# Antibody Fv variants against a Lactobacillaceae acylphosphatase

The target is an acylphosphatase from Lactobacillaceae.

Target sequence: MLNYLILVSGRVQGVGFRYFTWQLAKDAGLMGTVRNLDDGRVEIVAQGPAKALRQFLFSIKAGPSPYAKVTKVQVKEQNLADFSSFEITN

Starting Fv, numbered sequentially along each chain: VH: EVQLVESGGGLVQPGGSLRLSCVASGFILIYYQMNWVRQAPGKGLEWLSYIGLITGRTYYADSVKGRFTISRDNAKNSMYLQMNSLRAEDTAVYYCVRKGFPVDSDNDLFEPPSWGQGTLVTVSS VL: DIVMTQSPLSLPVTPGEPASISCRSSQSVLKHGNNFLDWYLQKPGQSPQLLIYLASNRASGVPDRFSGSGSGTDFTLKISRVEAEDVGVYYCMQSLEPLTFGQGTRLEIK

Modelled complex:
């Protein structure tokens, strides 16, 4: 079980990115959150098995939406947190 | 223009196998949840299976689990349903369905769900 | 599974009069500000056609006499003036979880 803080830059707000990320995380059995940041980035916190996180991160880097354009992805490992689901937060 | 075209239906005996195809155009299939739904004659609509976006995780209704397999070929922009151990109760029109997609409120574009025309499968002796 | 329940199951209507169909879900289909509830019409001999998506948005080419409302677990499809071409079976469908459908409401002209 790992926890990643993922910061995504590019054309990633207003393009369904959070919805596609939420669907992708649910399908992968991951827990955590996705939200828009005031600076135009998208923040993802994803927690789960290392293999599922690797596949998820690959999909995020490739752009999980036909309308999004991902230009940069920053990843930081965090301590495990208590999650019961994957949710879109503000 | 978004289009979904099913094919591969026909008459098959109980215990037989059949493979359905759904060819998509006007969109890139891997970005969407794609579903198979059926309707037996004179009956309502029944969800059977979906394949998830990007990585293609698969899910099945209990009524078909272990007998049906959903798959896709990204190069052909196509989805398939392999149906084995067919039974009389599998007689139905089979539809491929692209799940709808809500976008943020700053985008006037909603992508509604899309359905194919259906392909008939008849399982009879 | 989210169970979708429609009422009535049979709806005879005089042409020109309004019609209303109810759909209830066993669990809320409201998530992140969206109601994952669609309405379909299946005309005789045809495949299902989308009428309303996300509870209240009319699909392209659908006449404005069709409207959808509701939130959470209770939803309504309204037809302000029924026309002969509206005959068929109406289904609600939720898309928050693996798709599930109401039993259908058969609308007939009496």
């Amino acid at each position: 079980m790992l926890n990643y803080l993922i910061l995504v830059s590019g054309r990633v707000q207003g393009v369904g990115f959070r919805y596609f990320t939420w669907q992708l995380a649910k399908d992968a059995g991951l827990m955590g959150t996705v939200r828009n940041l005031d600076d135009g980035r998208v923040e993802i916190v994803a927690q789960g098995p290392a293999k599922a996180l690797r596949q998820f991160l690959f999909s995020i880097k490739a752009g999980p939406s036909p309308y999004a354009k991902v230009t940069k992805v920053q990843v930081k490992e965090q301590n495990l947190a208590d999650f019961s689901s994957f949710e879109i937060t503000n | 223009e978004v289009q979904l075209v099913e094919s591969g239906g026909g008459l098959v005996q109980p215990g037989g196998s059949l493979r359905l195809s759904c060819v998509a155009s006007g969109f890139i299939l891997i970005y969407y949840q794609m579903n198979w739904v059926r309707q037996a004659p004179g009956k309502g609509l029944e969800w059977l299976s979906y394949i998830g976006l990007i990585t293609g995780r698969t899910y099945y209704a209990d009524s078909v689990k272990g007998r049906f397999t959903i798959s896709r070929d990204n190069a052909k922009n196509s989805m398939y349903l392999q149906m084995n151990s067919l039974r009389a109760e599998d007689t139905a029109v089979y539809y491929c369905v692209r799940k709808g997609f809500p976008v943020d409120s700053d985008n006037d574009l909603f992508e509604p769900p899309s359905w194919g025309q259906g392909t008939l499968v008849t399982v009879s002796s | 599974d989210i169970v979708m329940t429609q009422s009535p199951l049979s709806l005879p209507v005089t042409p020109g009069e309004p019609a209303s169909i109810s759909c209830r879900s066993s669990q809320s289909v409201l998530k992140h500000g969206n109601n994952f509830l669609d309405w379909y019409l299946q005309k005789p001999g045809q495949s299902p056609q989308l009428l309303i998506y996300l509870a209240s948005n009319r699909a392209s080419g659908v006449p404005d006499r069709f409207s959808g409302s509701g939130s959470g677990t209770d939803f309504t499809l309204k037809i302000s003036r029924v026309e002969a071409e509206d005959v068929g079976v109406y289904y609600c469908m939720q898309s928050l979880e693996p798709l599930t459908f109401g039993q259908g409401t058969r609308l007939e002209i009496k």

All structures and binding effects here are computed predictions, and none has been checked by experiment.

## 1. Heavy-chain G52→R and R57→H

In CDR-H2 of the starting Fv, the first reference, G52 grazes target D27, while R57 rests against D27 and hydrogen-bonds to its backbone. The variant is predicted to bind more weakly and is dropped. Its model gives no reliable placement on the target. Crowding at position 52 or loss of the arginine's contacts could be responsible.

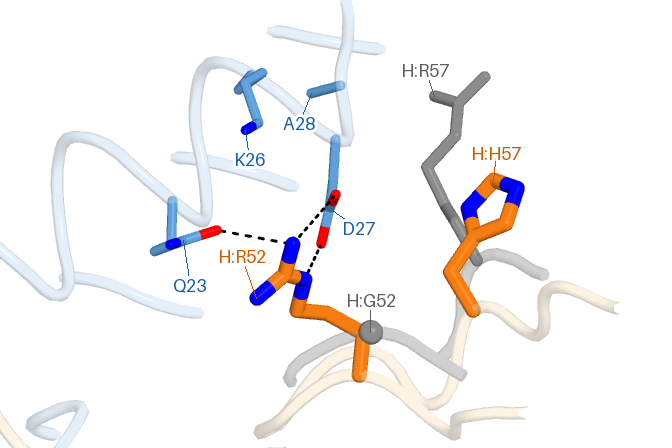
Heavy-chain G52→R and R57→H near target Q23, K26, D27 and A28, with old side chains gray, new ones orange and target residues blue. Dashes in these pictures mark polar contacts in a single prediction; some don't hold up in repeat predictions, and the text doesn't count them.

## 2. Heavy-chain L53→Q and T55→Y

Also in CDR-H2, L53 lies against target F20 and Q23, and T55 only brushes target L24 and S59. Predicted affinity increases, and this variant becomes the reference. Heavy-chain Q53 hydrogen-bonds to the backbone of target F20 and L24 while still touching Q23. Heavy-chain Y55 contacts target L24 and Q55 and bonds to the F56 backbone. The amide's polar contacts and the ring's longer reach may both help.

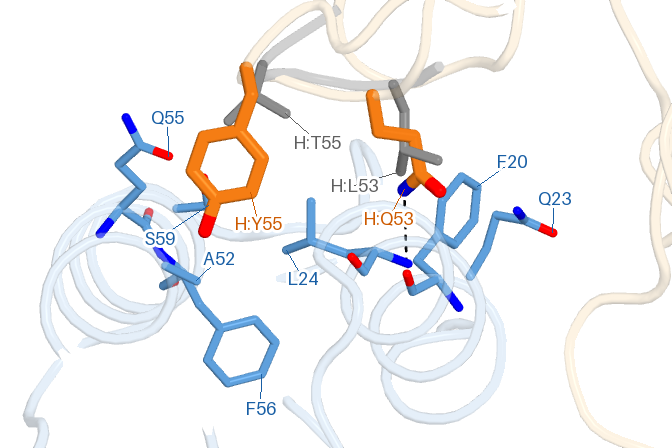
Heavy-chain L53→Q and T55→Y with target F20, Q23, L24, Q55, F56 and S59.

## 3. Heavy-chain Y31→T and V103→E

Y31 in CDR-H1 covers the target loop at P64, S65 and P66, and V103 in CDR-H3 sits against target V15 and G16. Predicted affinity decreases sharply, so the reference stays. The modeled placement is too uncertain to show new contacts. Removing a ring from the prolines and putting a charge beside a valine could each be costly.

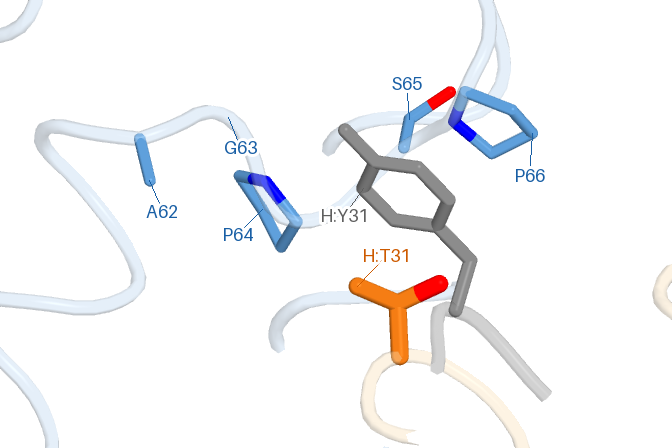
Heavy-chain Y31→T beside target P64, S65 and P66.

## 4. Heavy-chain Q53→L and light-chain F36→V

Heavy-chain Q53 bonds to the backbone of target F20 and L24 and touches Q23. Light-chain F36, in CDR-L1, leans on target W22. The variant is predicted to bind much more weakly and is discarded, with no dependable model of the complex. Leucine lacks the amide's hydrogen bonding and valine offers less surface than phenylalanine, so either may contribute.

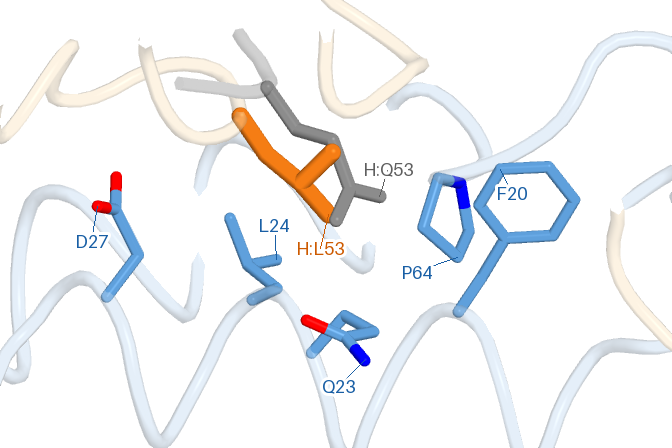
Heavy-chain Q53→L near target F20, Q23 and L24.

## 5. Heavy-chain D104→N

D104 in CDR-H3 forms a salt bridge with target R18. Predicted affinity is essentially unchanged, and aspartate stays. The neutral asparagine loses the bridge and merely skims target Y19. The charge pair apparently adds little here, perhaps because water competes for both partners.

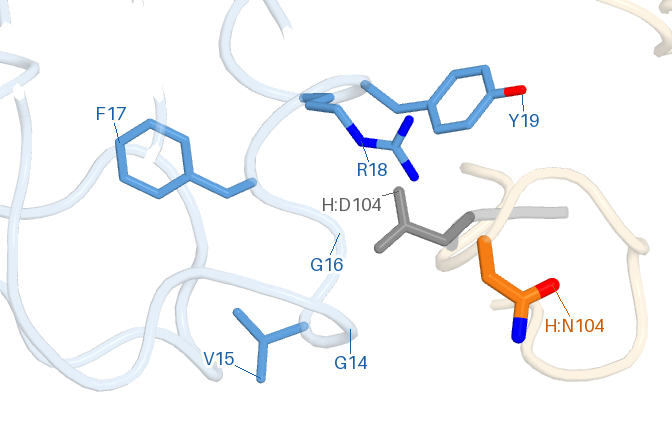
Heavy-chain D104→N near target G14, G16, R18 and Y19.

## 6. Heavy-chain Y31→F and F101→W

Y31 lies along target P64, S65 and P66, while F101 in CDR-H3 contacts target Y19 and F20. This variant is predicted to bind more weakly and is not kept. Heavy-chain F31 preserves the loop contacts, whereas W101 touches target F20 but no longer Y19. The larger indole may fit poorly, although the missing hydroxyl at position 31 could also matter.

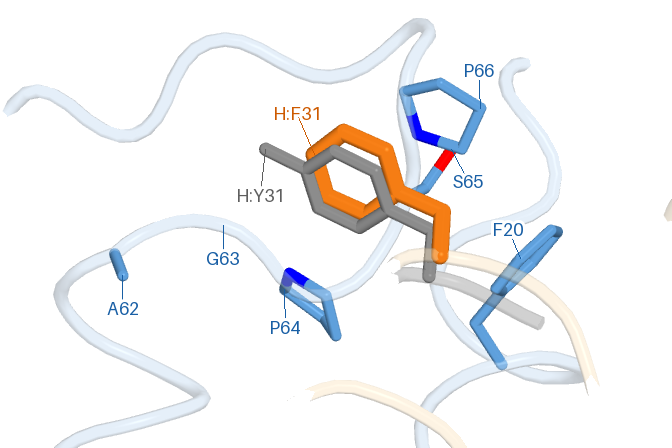
Heavy-chain Y31→F beside target F20, P64, S65 and P66.

## 7. Heavy-chain V103→E and light-chain L96→H

Heavy-chain V103 touches target V15 and G16. Light-chain L96, in CDR-L3, rests on target W22 and uses its backbone to hydrogen-bond to K26. Predicted affinity decreases steeply, leaving the reference in place. The model settles on no trustworthy binding arrangement. V103→E is shared with variant 3, which suggests that charge is unwelcome there, but the substitution is never tested alone.

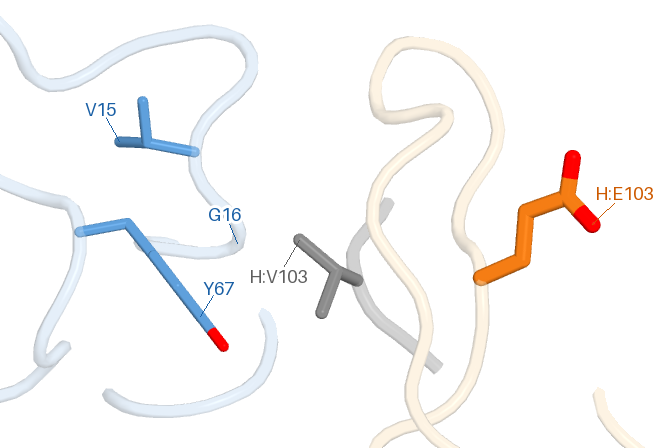
Heavy-chain V103→E near target V15, G16 and Y67.

## 8. Heavy-chain I54→Y

I54 in CDR-H2 contacts L24 and S59 on the target's helices. The variant is predicted to bind much more tightly and becomes the reference. The tyrosine lies across target S59, A62 and G63 and hydrogen-bonds to the G63 backbone. These small residues at the end of a helix probably leave room for a flat ring to settle closely.

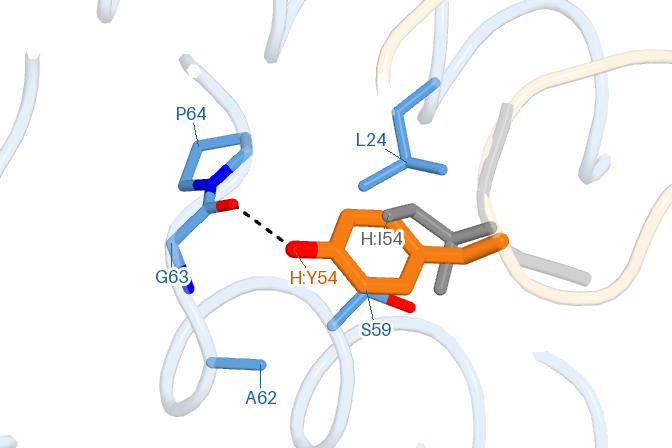
Heavy-chain I54→Y with target L24, S59, A62, G63 and P64.

## 9. Heavy-chain R57→K

In the current reference, R57 of CDR-H2 rests against target A28. With lysine, predicted affinity increases, and the substitution is carried forward. The new side chain keeps the positive charge but has only marginal contact with target D27. The contacts do not explain the gain.

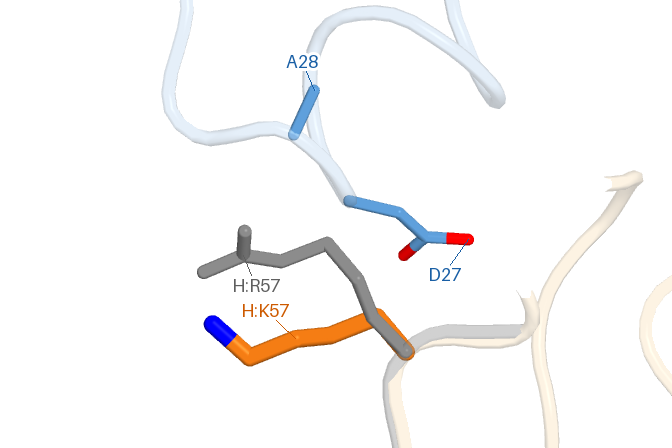
Heavy-chain R57→K near target D27 and A28.

## 10. Heavy-chain F101→P

F101 in CDR-H3 now sits against target F20. Predicted affinity decreases, so phenylalanine remains. Proline still touches F20, and heavy-chain D104 and D106 gain contacts with target G16 and G14, respectively. However, hydrogen bonds from heavy-chain Q53 to the target F20 backbone and from heavy-chain K99 to target Q23 disappear. Proline's constrained backbone may reshape the loop and disturb its neighbors.

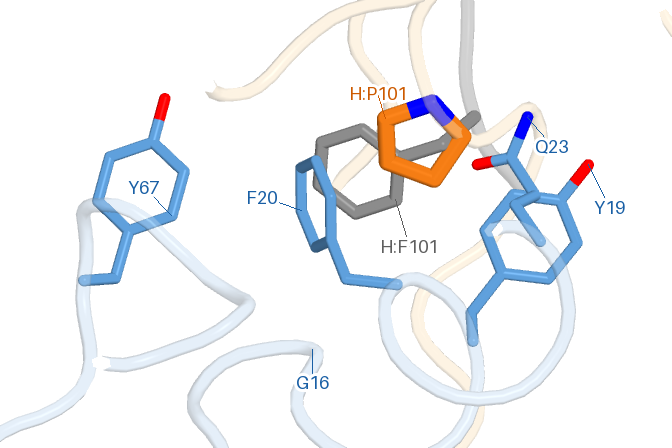
Heavy-chain F101→P among target G16, Y19, F20, Q23 and Y67.

## 11. Heavy-chain Q53→G

Q53 in CDR-H2 touches target L24 and bonds to the backbone of F20 and L24. The variant is predicted to bind far more weakly and is set aside. Glycine makes only faint contact with target D27. Heavy-chain Y50 loses its bond to D27, and Y54 loses its hold on target G63, although heavy-chain Y55 gains a bond to the target F56 backbone. The glutamine seems to anchor the surrounding loop.

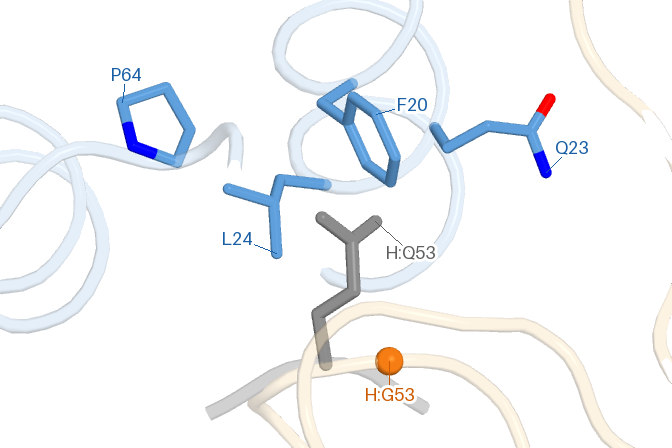
Heavy-chain Q53→G near target F20, Q23, L24 and P64.

## 12. Heavy-chain F101→P and E111→D

Within CDR-H3, F101 contacts target F20, and E111 lies against target Y67 and hydrogen-bonds to it. Predicted affinity decreases, and neither substitution is retained. Heavy-chain D111 keeps both interactions with Y67, while P101 trades the F20 contact for a backbone hydrogen bond to target Y19. Proline alone is unfavorable in variant 10, making it the likelier cause.

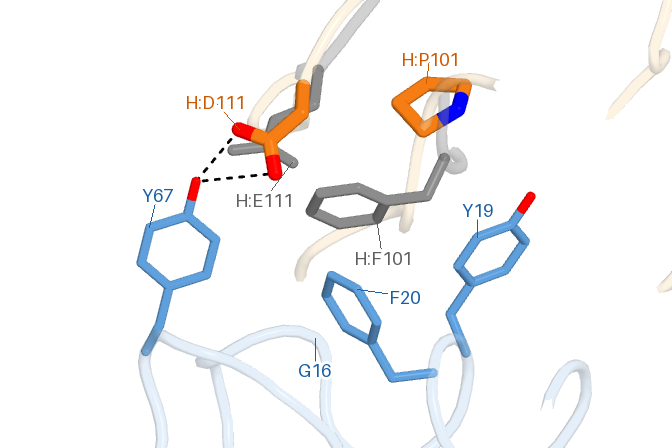
Heavy-chain F101→P and E111→D with target Y19, F20 and Y67.

## 13. Heavy-chain Y54→F

Y54 in CDR-H2 covers target S59, A62 and G63 and bonds to the G63 backbone. The variant is predicted to bind about as tightly, and the reference keeps tyrosine. Phenylalanine instead contacts target L24, S59 and P64, while heavy-chain Y55 gains a bond to the L24 backbone. The benefit in variant 8 therefore probably comes mainly from the ring, with the hydroxyl dispensable.

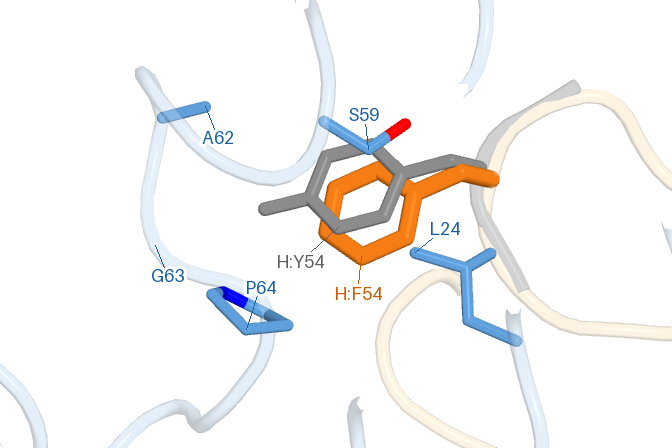
Heavy-chain Y54→F with target L24, S59, A62, G63 and P64.

## 14. Heavy-chain P102→S and light-chain F36→Y

Heavy-chain P102, in CDR-H3, presses against target Y19, and light-chain F36 against target W22. A large decrease in affinity is predicted, and the variant is dropped. The serine scarcely reaches Y19, whereas the new tyrosine touches both Y19 and W22. Heavy-chain V103, S105 and D106 gain contacts with target G16, R18 and G14, but heavy-chain Q53 loses its bond to the target F20 backbone. A looser CDR-H3 or an intruding hydroxyl could shift the interface.

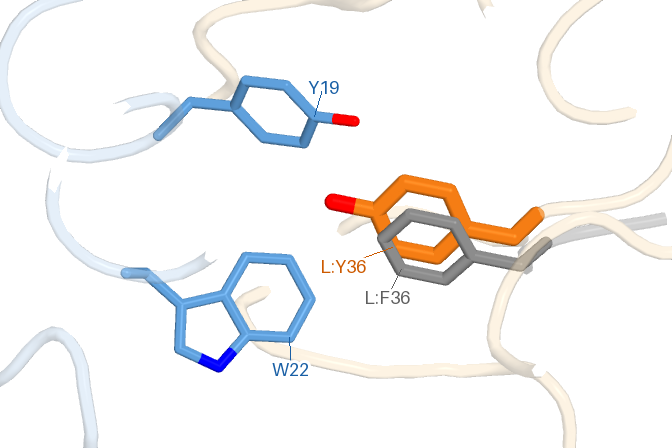
Light-chain F36→Y beside target Y19 and W22.

## 15. Light-chain K31→R

K31 in CDR-L1 lies along target W22 and forms a salt bridge with target E87. Predicted affinity holds about level, so lysine stays. Arginine reproduces both interactions, suggesting that either long, positive side chain serves.

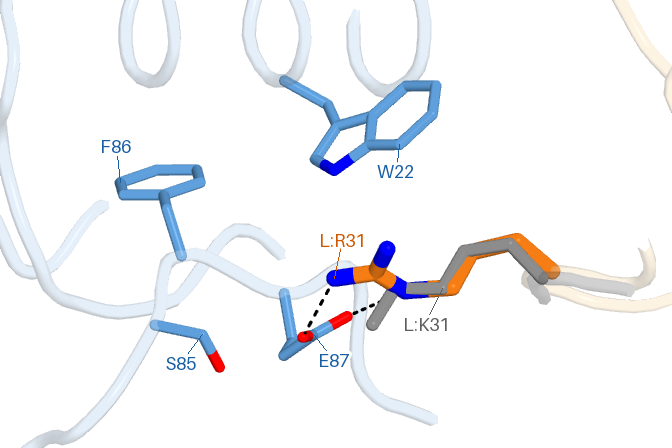
Light-chain K31→R near target W22 and E87.

## What the predictions favor

The best design is variant 9, which carries heavy-chain L53→Q, I54→Y, T55→Y and R57→K. It is predicted to bind much more tightly than the starting Fv, with a confidently modeled interface.

Final sequence: VH: EVQLVESGGGLVQPGGSLRLSCVASGFILIYYQMNWVRQAPGKGLEWLSYIGQYYGKTYYADSVKGRFTISRDNAKNSMYLQMNSLRAEDTAVYYCVRKGFPVDSDNDLFEPPSWGQGTLVTVSS VL: DIVMTQSPLSLPVTPGEPASISCRSSQSVLKHGNNFLDWYLQKPGQSPQLLIYLASNRASGVPDRFSGSGSGTDFTLKISRVEAEDVGVYYCMQSLEPLTFGQGTRLEIK

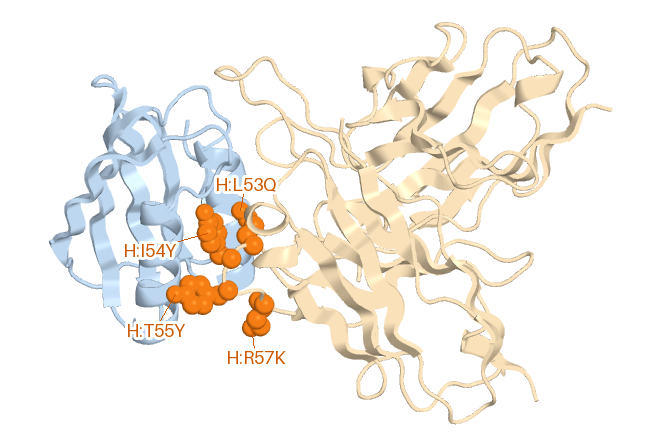
The final complex, with the target pale blue, the Fv pale orange and side chains that differ from the start as orange spheres.

The clearest preferences are in heavy-chain CDR-H2. Position 53 favors glutamine, whose amide reaches the target backbone at F20 and L24. Position 54 favors an aromatic ring near target S59, either tyrosine or phenylalanine. Tyrosine at 55 contacts target Q55 and F58, though it is tested only together with heavy-chain Q53. Lysine is preferred to arginine at 57 for unclear reasons.

Elsewhere, the models favor keeping rings and nonpolar side chains against the target's prolines and aromatics: heavy-chain Y31 on target P64–P66, heavy-chain F101 and P102 on target F20 and Y19, and light-chain F36 and L96 on target W22. Except for F101, this rests on paired substitutions. The charged contacts are more forgiving: light-chain 31 accepts lysine or arginine opposite target E87, and heavy-chain 104 tolerates losing its salt bridge to target R18.

The predictions argue against glycine at heavy-chain 53 and proline at 101, and less certainly against glutamate at 103. New contacts near target G14–R18 do not appear to compensate for changes that disturb the hold on the F20–D27 helix.